# Engineering an antibody Fv against a ferredoxin domain

The target is a (2Fe-2S) ferredoxin domain-containing protein from Eubacteriales: MKFSVCVGSACHVKGSYNVLLTLRQLVEEYSLHDQVEVAQMFCDGECVEGVKVRIDDQEIVSLTGAGTRDFFFEKCGHLIEQQ

The starting binder is an antibody Fv: VH: QVQLQQPGAELVKPGASVKLSCKASGYTITGYEMNWVKQRPGQGLEWIGNIVAYFDFINYNERFKSKATLTVDTSSSTAYMQLSSLTSDDSAVYYCARGDLLDLKMDYWGQGTLVTVSA VL: EIVMTQAAPSVPVTPGESVSISCRSSKSLLDLDGNTWLYWFLQRPGQSPQLLIYRVSNRFSGVPDRFSGSGSGTAFTLRISRVEAEDVGVYYCLQDYSKEDTFGAGTKLELK

Modelled complex:
């Protein structure tokens, strides 16, 4: 599982750091660092609906900081259960 | 309590380098940004750059890109700025100042290091 | 580079009166999340700078309520009501919208 968070855009100056930090902290909290990668990417600035996150080089979703925890459990909950 | 400790002064010769330290206590340094700010005597504040060790982000003011190098030693909770090829224009007070990754910018400052470049 | 302009290099004030300090940015500091990344700092004589106001109008911890910030887009104001002697110093605005932060040149508050 790979999450690529859009950074370097002025659309969401601190929002991308909030999403990045939350995802990395959750990976560490649940010891998923061998199964889940959190990376950065650059995107073309179409970020009206939130911070863009690409999942496994495929789907792009838009996140707020507040929604990031629920998103993580939706996508990674099955990996926590396998432990 | 958050504290940033800097040495009070450094006397250096033209052409040399100096490595300024900023020791953080009362928080985990890697989860915050560390900023460096120059102030020449009687003049205003000039942002040099910042570093966020957790994300390996380093940003420089373009005017300092060939002058300053920012690092963090997480094991000692110390941020460093190296200034190279010193000239009299580099004689100033240099502050470190942290920021969080949400909305606070330079919320805590060191006392500054006075760098004097003299022949 | 975003240029921050504080047009007044100094502002004289009588203790107990109110004063306003202006700052302008060369570009809007408003992002798509609706946050405006404008900050105010005070440097008292012989001291390190200290944060007063973050994101235009939010007082940092321990800052008295006689300090207030306002503005939008490219034009910002720091207001100090009932100025006290301890408020003397240089006030700087800062933008944190871009990756390269920039300070204004500063406005010195002087007692008359």
């Amino acid at each position: 599982m790979k999450f690529s968070v859009c950074v370097g855009s002025a659309c969401h100056v601190k929002g991308s750091y909030n999403v990045l930090l939350t995802l990395r902290q959750l990976v560490e909290e649940y010891s998923l660092h061998d199964q889940v990668e959190v990376a950065q990417m650059f995107c073309d600035g179409e970020c009206v609906e939130g911070v863009k996150v690409r999942i496994d080089d495929q789907e792009i979703v838009s996140l707020t900081g507040a929604g990031t925890r629920d998103f993580f459990f939706e996508k990674c909950g099955h990996l926590i259960e396998q432990q | 309590q958050v504290q940033l400790q800097q040495p009070g002064a450094e006397l250096v010769k033209p052409g040399a380098s100096v490595k300024l330290s900023c020791k953080a206590s009362g928080y985990t340094i890697t989860g915050y940004e560390m900023n460096w700010v120059k102030q020449r005597p009687g003049q205003g504040l000039e942002w040099i750059g910042n570093i966020v060790a957790y994300f390996d982000f380093i940003n420089y003011n373009e005017r300092f890109k060939s002058k300053a190098t920012l690092t963090v030693d997480t094991s000692s909770s110390t941020a460093y700025m190296q200034l190279s090829s010193l000239t009299s224009d580099d004689s100033a007070v240099y502050y470190c100042a942290r920021g969080d990754l949400l909305d606070l910018k330079m919320d805590y400052w060191g006392q500054g290091t006075l760098v004097t470049v003299s022949a | 580079e975003i240029v921050m302009t504080q047009a007044a290099p100094s502002v004289p004030v009588t203790p107990g009166e109110s004063v306003s300090i202006s700052c302008r940015s060369s570009k809007s500091l408003l992002d798509l999340d609706g946050n405006t990344w404008l900050y105010w700092f005070l440097q008292r004589p012989g001291q390190s700078p200290q944060l007063l106001i973050y994101r235009v109008s939010n007082r940092f911890s321990g800052v008295p309520d006689r300090f207030s910030g306002s503005g939008s887009g490219t034009a910002f104001t720091l207001r100090i009501s009932r100025v006290e002697a301890e408020d003397v110093g240089v006030y700087y605005c800062l933008q944190d919208y871009s990756k390269e932060d920039t300070f204004g040149a500063g406005t010195k508050l002087e007692l008359k």

The site includes a target loop from V7 to H12, a helical region from V13 to R24, and nearby residues such as Q40, F42, E46 to V51, and G65. Binder residues carry H: for the heavy chain or L: for the light chain, while target residues have no prefix. Numbering is sequential along each chain. All structures and outcomes are computed, so experiments might show different effects.

The baseline is the best design so far, initially the starting Fv.

## 1. Positions H:55 and L:99

With F to Y at position H:55 and K to E at position L:99, the binder is expected to bind less tightly. One replacement adds a hydroxyl in CDR-H2 and the other reverses a charge in CDR-L3. Neither this design nor the baseline is placed reliably on the target, so contacts cannot explain the loss. Both replacements are dropped.

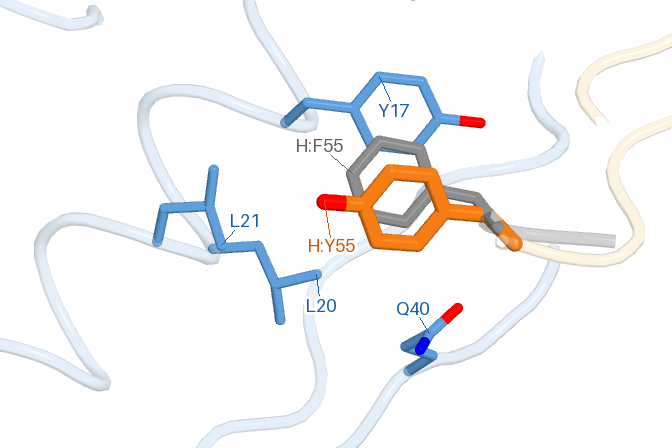
F to Y at position H:55, with the old binder laid onto the new pose, shows the old side chain in gray, the new in orange, and target Y17, L20, L21 and Q40 in blue. These views use one predicted model apiece and draw its polar contacts as dashes; some don't hold up in repeat predictions, and the text doesn't count them.

## 2. Position H:101

The replacement of L to E at position H:101 is classed as reducing predicted affinity. It puts a carboxylate in place of a hydrocarbon side chain in CDR-H3. The position may prefer nonpolar character, although the binding geometry remains uncertain. The baseline keeps leucine.

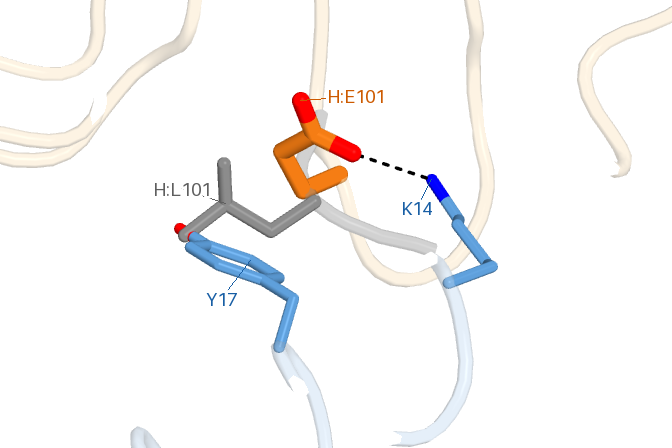
L to E at position H:101 is shown with target K14 and Y17.

## 3. Position H:101

According to the structural model, L to A at position H:101 decreases binding. Again there are no dependable contacts to inspect. Since alanine is nonpolar but small, this design and the previous one suggest that leucine's bulk matters as well as its lack of charge. The baseline stands.

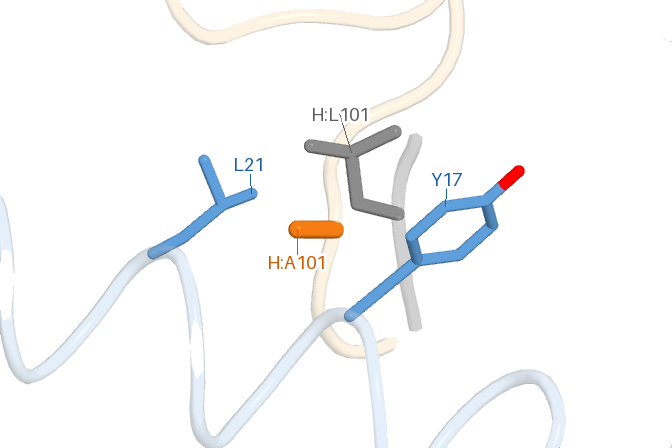
L to A at position H:101 is shown with target Y17 and L21.

## 4. Positions H:54, L:32 and L:37

Together, Y to L at position H:54, L to T at position L:32 and W to E at position L:37 are predicted to benefit binding. A well-defined complex now emerges. The backbone of H:L54 hydrogen-bonds to R24. In CDR-L1, L:T32 hydrogen-bonds to H12 and rests against V48, E49 and G50, while L:E37 lies against K14.

Threonine offers a hydroxyl that leucine lacks, and glutamate plausibly suits a neighboring lysine, but their contributions cannot be separated. All three replacements enter the baseline.

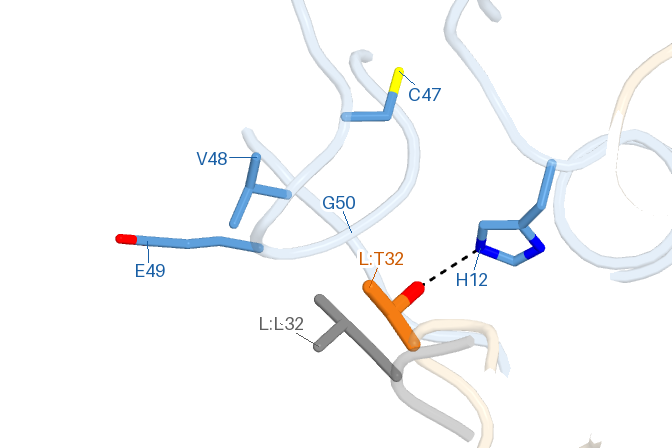
L to T at position L:32 is shown with target H12 and C47 to G50, with the old binder laid onto the new pose.

## 5. Position H:55

Per the model, binding after F to R at position H:55 falls far below the baseline. The phenylalanine sits against Y17, L20, L21 and R24, a largely hydrophobic helical face. With arginine, the binder has no reliable placement. A positive side chain probably fits this patch poorly and may repel R24. Phenylalanine stays.

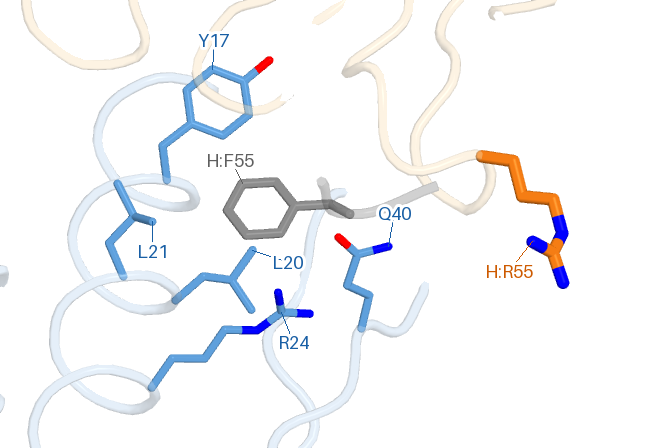
F to R at position H:55 is laid onto the earlier pose beside target Y17, L20, L21 and R24.

## 6. Positions H:56, H:101 and L:96

With D to R at position H:56, L to F at position H:101 and D to N at position L:96, the binder is expected to bind much less tightly. In the baseline, H:D56 grazes Q40, H:L101 meets Y17 and L21, and L:D96 forms a salt bridge with K14. The new complex is poorly defined. Added net positive charge or crowding by the ring could be responsible, and none of the replacements is kept.

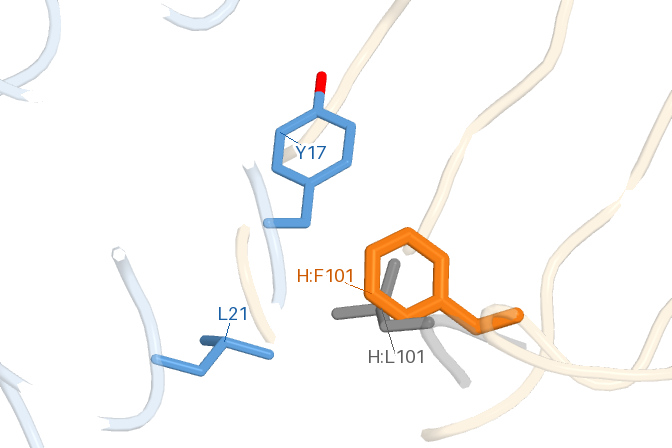
L to F at position H:101 is shown with target Y17 and L21.

## 7. Positions H:57, L:33 and L:97

The combination of F to Y at position H:57, D to K at position L:33 and Y to R at position L:97 is classed as greatly reducing predicted affinity. Beforehand, H:F57 contacts V7 and Y17, and L:D33 hydrogen-bonds to the G65 backbone. L:Y97 leans on H12 and shares a main-chain hydrogen bond with V13.

Afterward, no dependable pose remains. Lysine cannot accept a hydrogen bond as aspartate does, and arginine removes a ring from beside H12, so there are several possible causes. The baseline is unchanged.

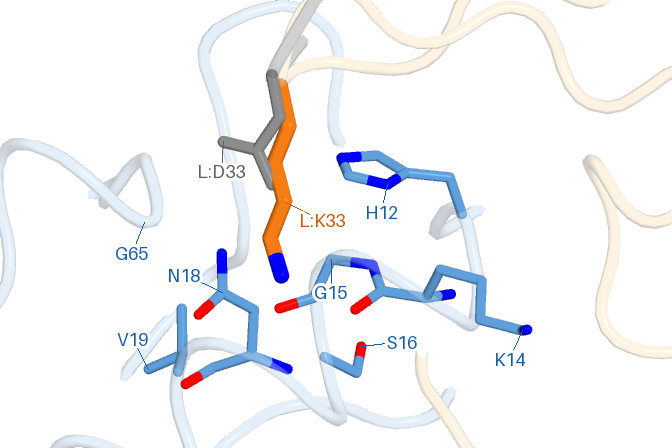
D to K at position L:33 is laid onto the earlier pose near target H12, K14, N18 and G65.

## 8. Position H:52

According to the structural model, V to A at position H:52 leaves binding essentially unaffected. Valine touches Y17, whereas alanine has no persistent contact. H:E33 also loses its hold on Y17, but H:F57 gains L20 and L21, and the backbone hydrogen bond to R24 passes from H:L54 to H:F55. These shifts may offset one another. The baseline retains valine.

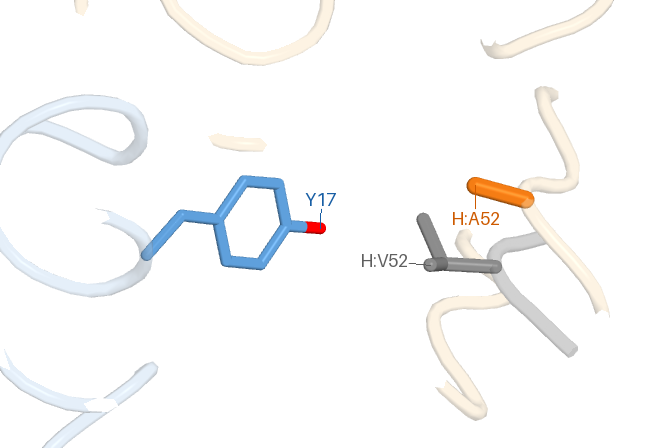
V to A at position H:52 is shown with target Y17.

## 9. Position H:57

The replacement of F to M at position H:57 is predicted to be beneficial for binding. Both side chains lie against V7 and Y17, so the contact partners do not explain the gain. Flexible methionine may follow this surface more comfortably than a rigid ring. It joins the baseline.

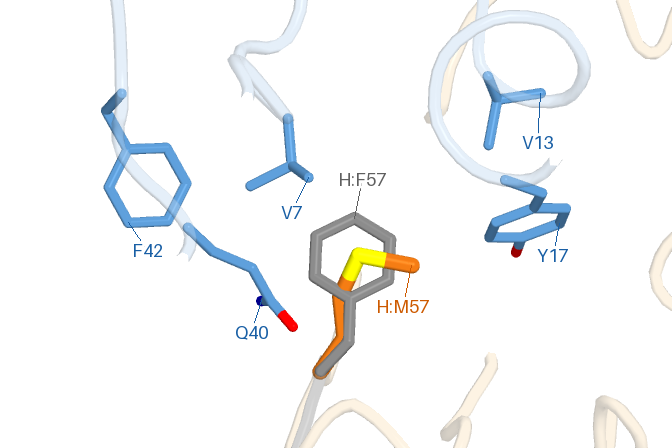
F to M at position H:57 is shown with target V7, V13, Y17, Q40 and F42.

## 10. Position L:98

Per the model, binding after S to L at position L:98 moves upward. Serine only brushes S9, C11 and V13, while leucine settles against A10. A larger nonpolar side chain probably turns a glancing approach to this loop into useful packing. Leucine is carried forward.

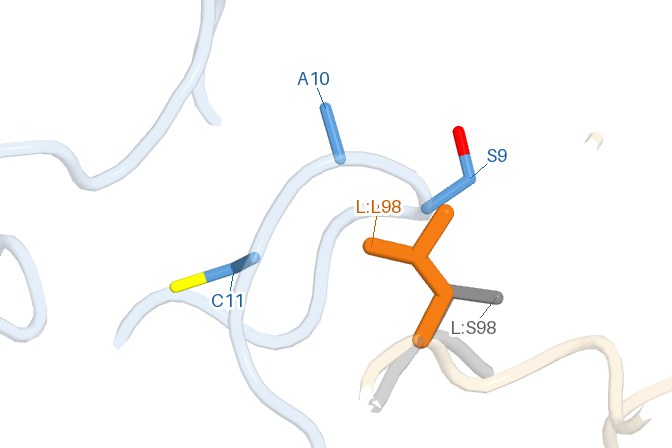
S to L at position L:98 is shown with target S9, A10 and C11.

## 11. Positions H:104 and L:96

With L to G at position H:104 and D to Q at position L:96, the binder is expected to bind more tightly. Both old residues engage K14, H:L104 through a backbone hydrogen bond and L:D96 through a salt bridge. Glycine now scarcely reaches the lysine, and glutamine simply rests against it.

However, H:E33 leaves Y17 to form a salt bridge with K14, and the H:L101 backbone gains a hydrogen bond to the same lysine. The H:L54 backbone bonds to R24 again, while H:F55 loses L21. The pair seems to permit a better arrangement around K14, and both replacements enter the baseline.

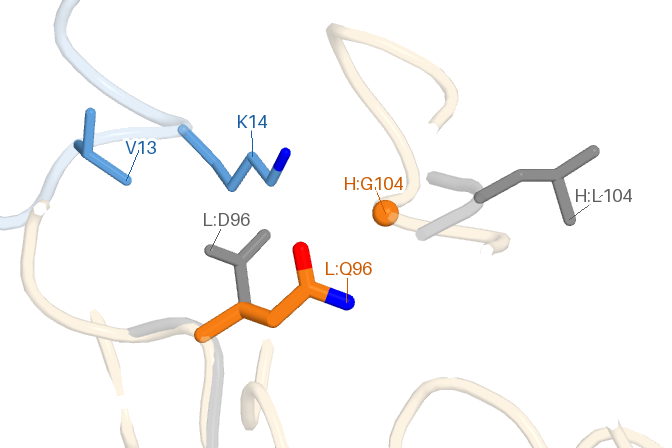
D to Q at position L:96 and L to G at position H:104 are shown with target V13 and K14.

## 12. Positions H:57, L:32 and L:96

The design with M to F at position H:57, T to L at position L:32 and Q to D at position L:96 is classed as having far lower predicted affinity. Phenylalanine adds contact with F42, leucine adds V48 but gives up the hydrogen bond to H12, and aspartate restores its salt bridge with K14.

Elsewhere, H:F55 gains L21 and L:K99 gains S9, but K14 loses the H:L101 backbone bond and its contact with L:E37, and H:L102 leaves Y17. The new contacts apparently fail to repay these losses. All three reversions are discarded.

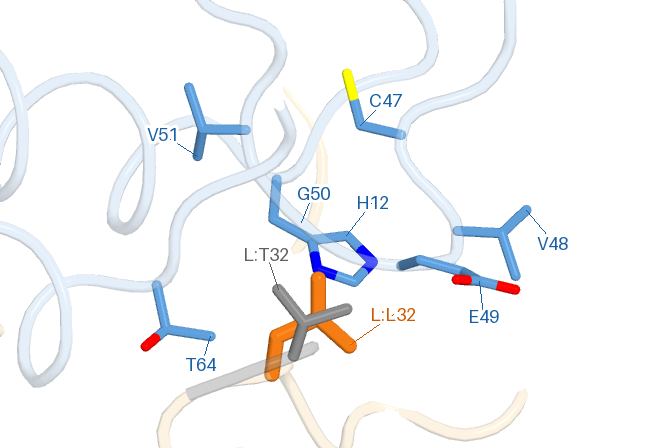
T to L at position L:32 is shown with target H12, C47 to V51, and T64.

## 13. Positions H:52, L:32 and L:33

According to the structural model, V to F at position H:52, T to L at position L:32 and D to A at position L:33 together decrease binding sharply. The pose becomes uncertain. The light-chain replacements remove the groups that hydrogen-bond to H12 and the G65 backbone, while phenylalanine may be too large for valine's place against Y17. Any of these could contribute, and the baseline stands.

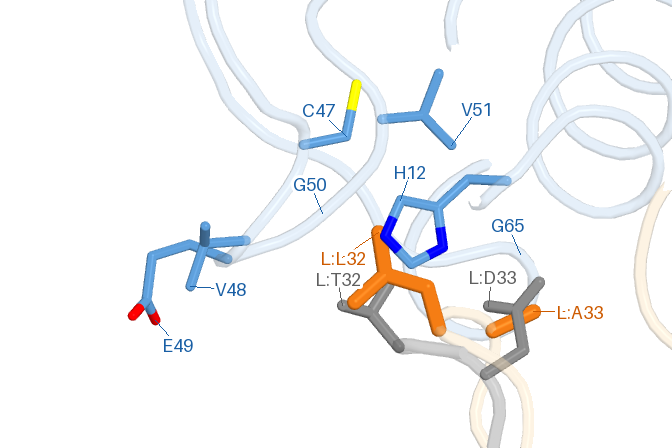
T to L at position L:32 and D to A at position L:33 are shown with target H12, C47 to V51, and G65.

## 14. Positions H:55 and H:100

Combining F to H at position H:55 with D to W at position H:100 is predicted to be highly detrimental to binding. In the baseline, H:F55 covers Y17, L20 and R24 and bonds through its backbone to Q40, while the H:D100 backbone bonds to K14. The new design cannot be placed with confidence. Histidine may be too polar for the helical face, or tryptophan may distort CDR-H3. Neither is kept.

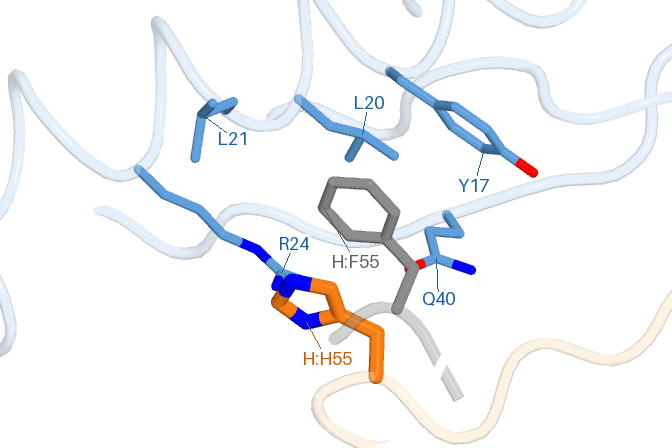
F to H at position H:55 is laid onto the earlier pose beside target Y17, L20, L21, R24 and Q40.

## 15. Position L:37

Per the model, binding after E to Y at position L:37 moves steeply downward. Both residues touch K14, but tyrosine is bulkier and uncharged. The backbone bonds from H:D100 to K14 and H:L54 to R24 disappear, as does the contact of H:M57 with Y17. In exchange, H:F55 gains packing with L21 and Q40, and L:D31 hydrogen-bonds to H12. The lost charge or added bulk probably unsettles the fit around K14. Glutamate stays.

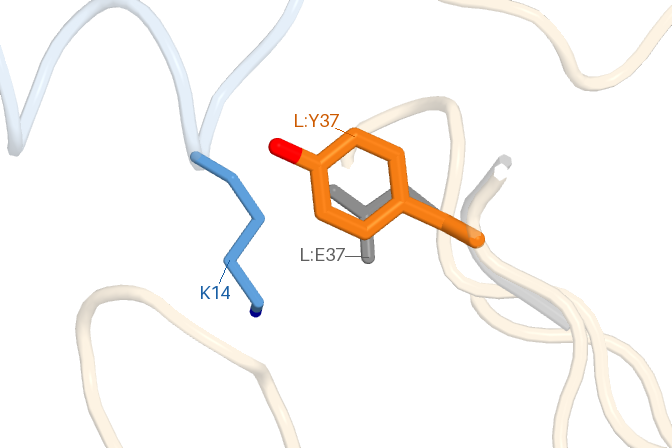
E to Y at position L:37 is shown with target K14.

## 16. Position L:97

With Y to W at position L:97, the binder is expected to bind less tightly. Tryptophan preserves the contact with H12 and the main-chain bond with V13. It also reaches C11, and H:F55 gains L21. The contacts therefore do not account for the decline, although the larger ring may introduce strain. The baseline keeps tyrosine.

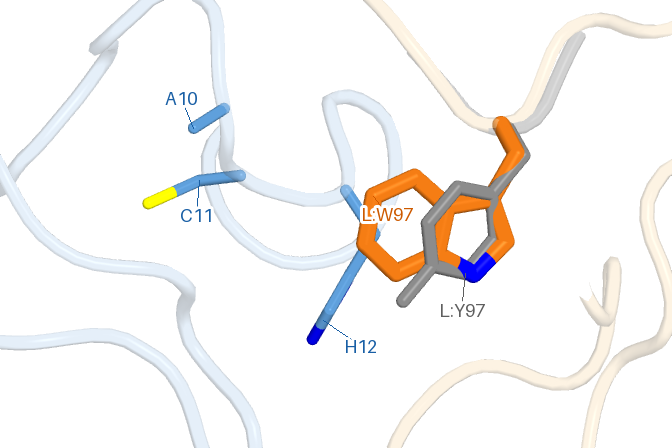
Y to W at position L:97 is shown with target A10, C11 and H12.

## The resulting binder and what the target favors

Design 11 is the best overall, with much better predicted binding than the start and a confidently modelled interface. It carries H:L54, H:M57, H:G104, L:T32, L:E37, L:Q96 and L:L98.

Its sequence is: VH: QVQLQQPGAELVKPGASVKLSCKASGYTITGYEMNWVKQRPGQGLEWIGNIVALFDMINYNERFKSKATLTVDTSSSTAYMQLSSLTSDDSAVYYCARGDLLDGKMDYWGQGTLVTVSA VL: EIVMTQAAPSVPVTPGESVSISCRSSKSLLDTDGNTELYWFLQRPGQSPQLLIYRVSNRFSGVPDRFSGSGSGTAFTLRISRVEAEDVGVYYCLQQYLKEDTFGAGTKLELK

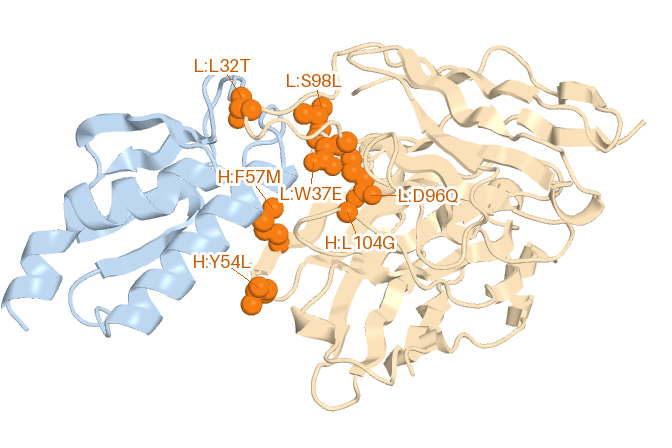
The final complex shows the target in pale blue and the binder in pale orange, with side chains that differ from the start as orange spheres.

Around target Y17, the predictions favor hydrophobic side chains: phenylalanine at H:55 and flexible methionine at H:57, supported by H:L102 and a small residue at H:52. Leucine is preferred at H:101, although its final contact is through the backbone.

Around K14, they favor an acidic and polar enclosure. H:E33 supplies the salt bridge, the H:D100 and H:L101 backbones supply hydrogen bonds, and L:E37 and L:Q96 lie alongside. The support for L:Q96 comes with H:G104, so the two are best kept together.

Around H12, they favor a small hydrogen-bonding residue at L:32 and tyrosine at L:97, with L:D33 reaching the G65 backbone and nonpolar L:L98 against A10. L:K27 adds a salt bridge to E46, and L:K99 bonds to the V7 backbone.

The predictions argue against arginine at H:55, glutamate or alanine at H:101, tyrosine at L:37 and tryptophan at L:97. Less directly, the combined replacements caution against adding positive charge or stripping polar groups from CDR-L1. Extra contacts appear to be a poor trade when they disturb the arrangement around K14.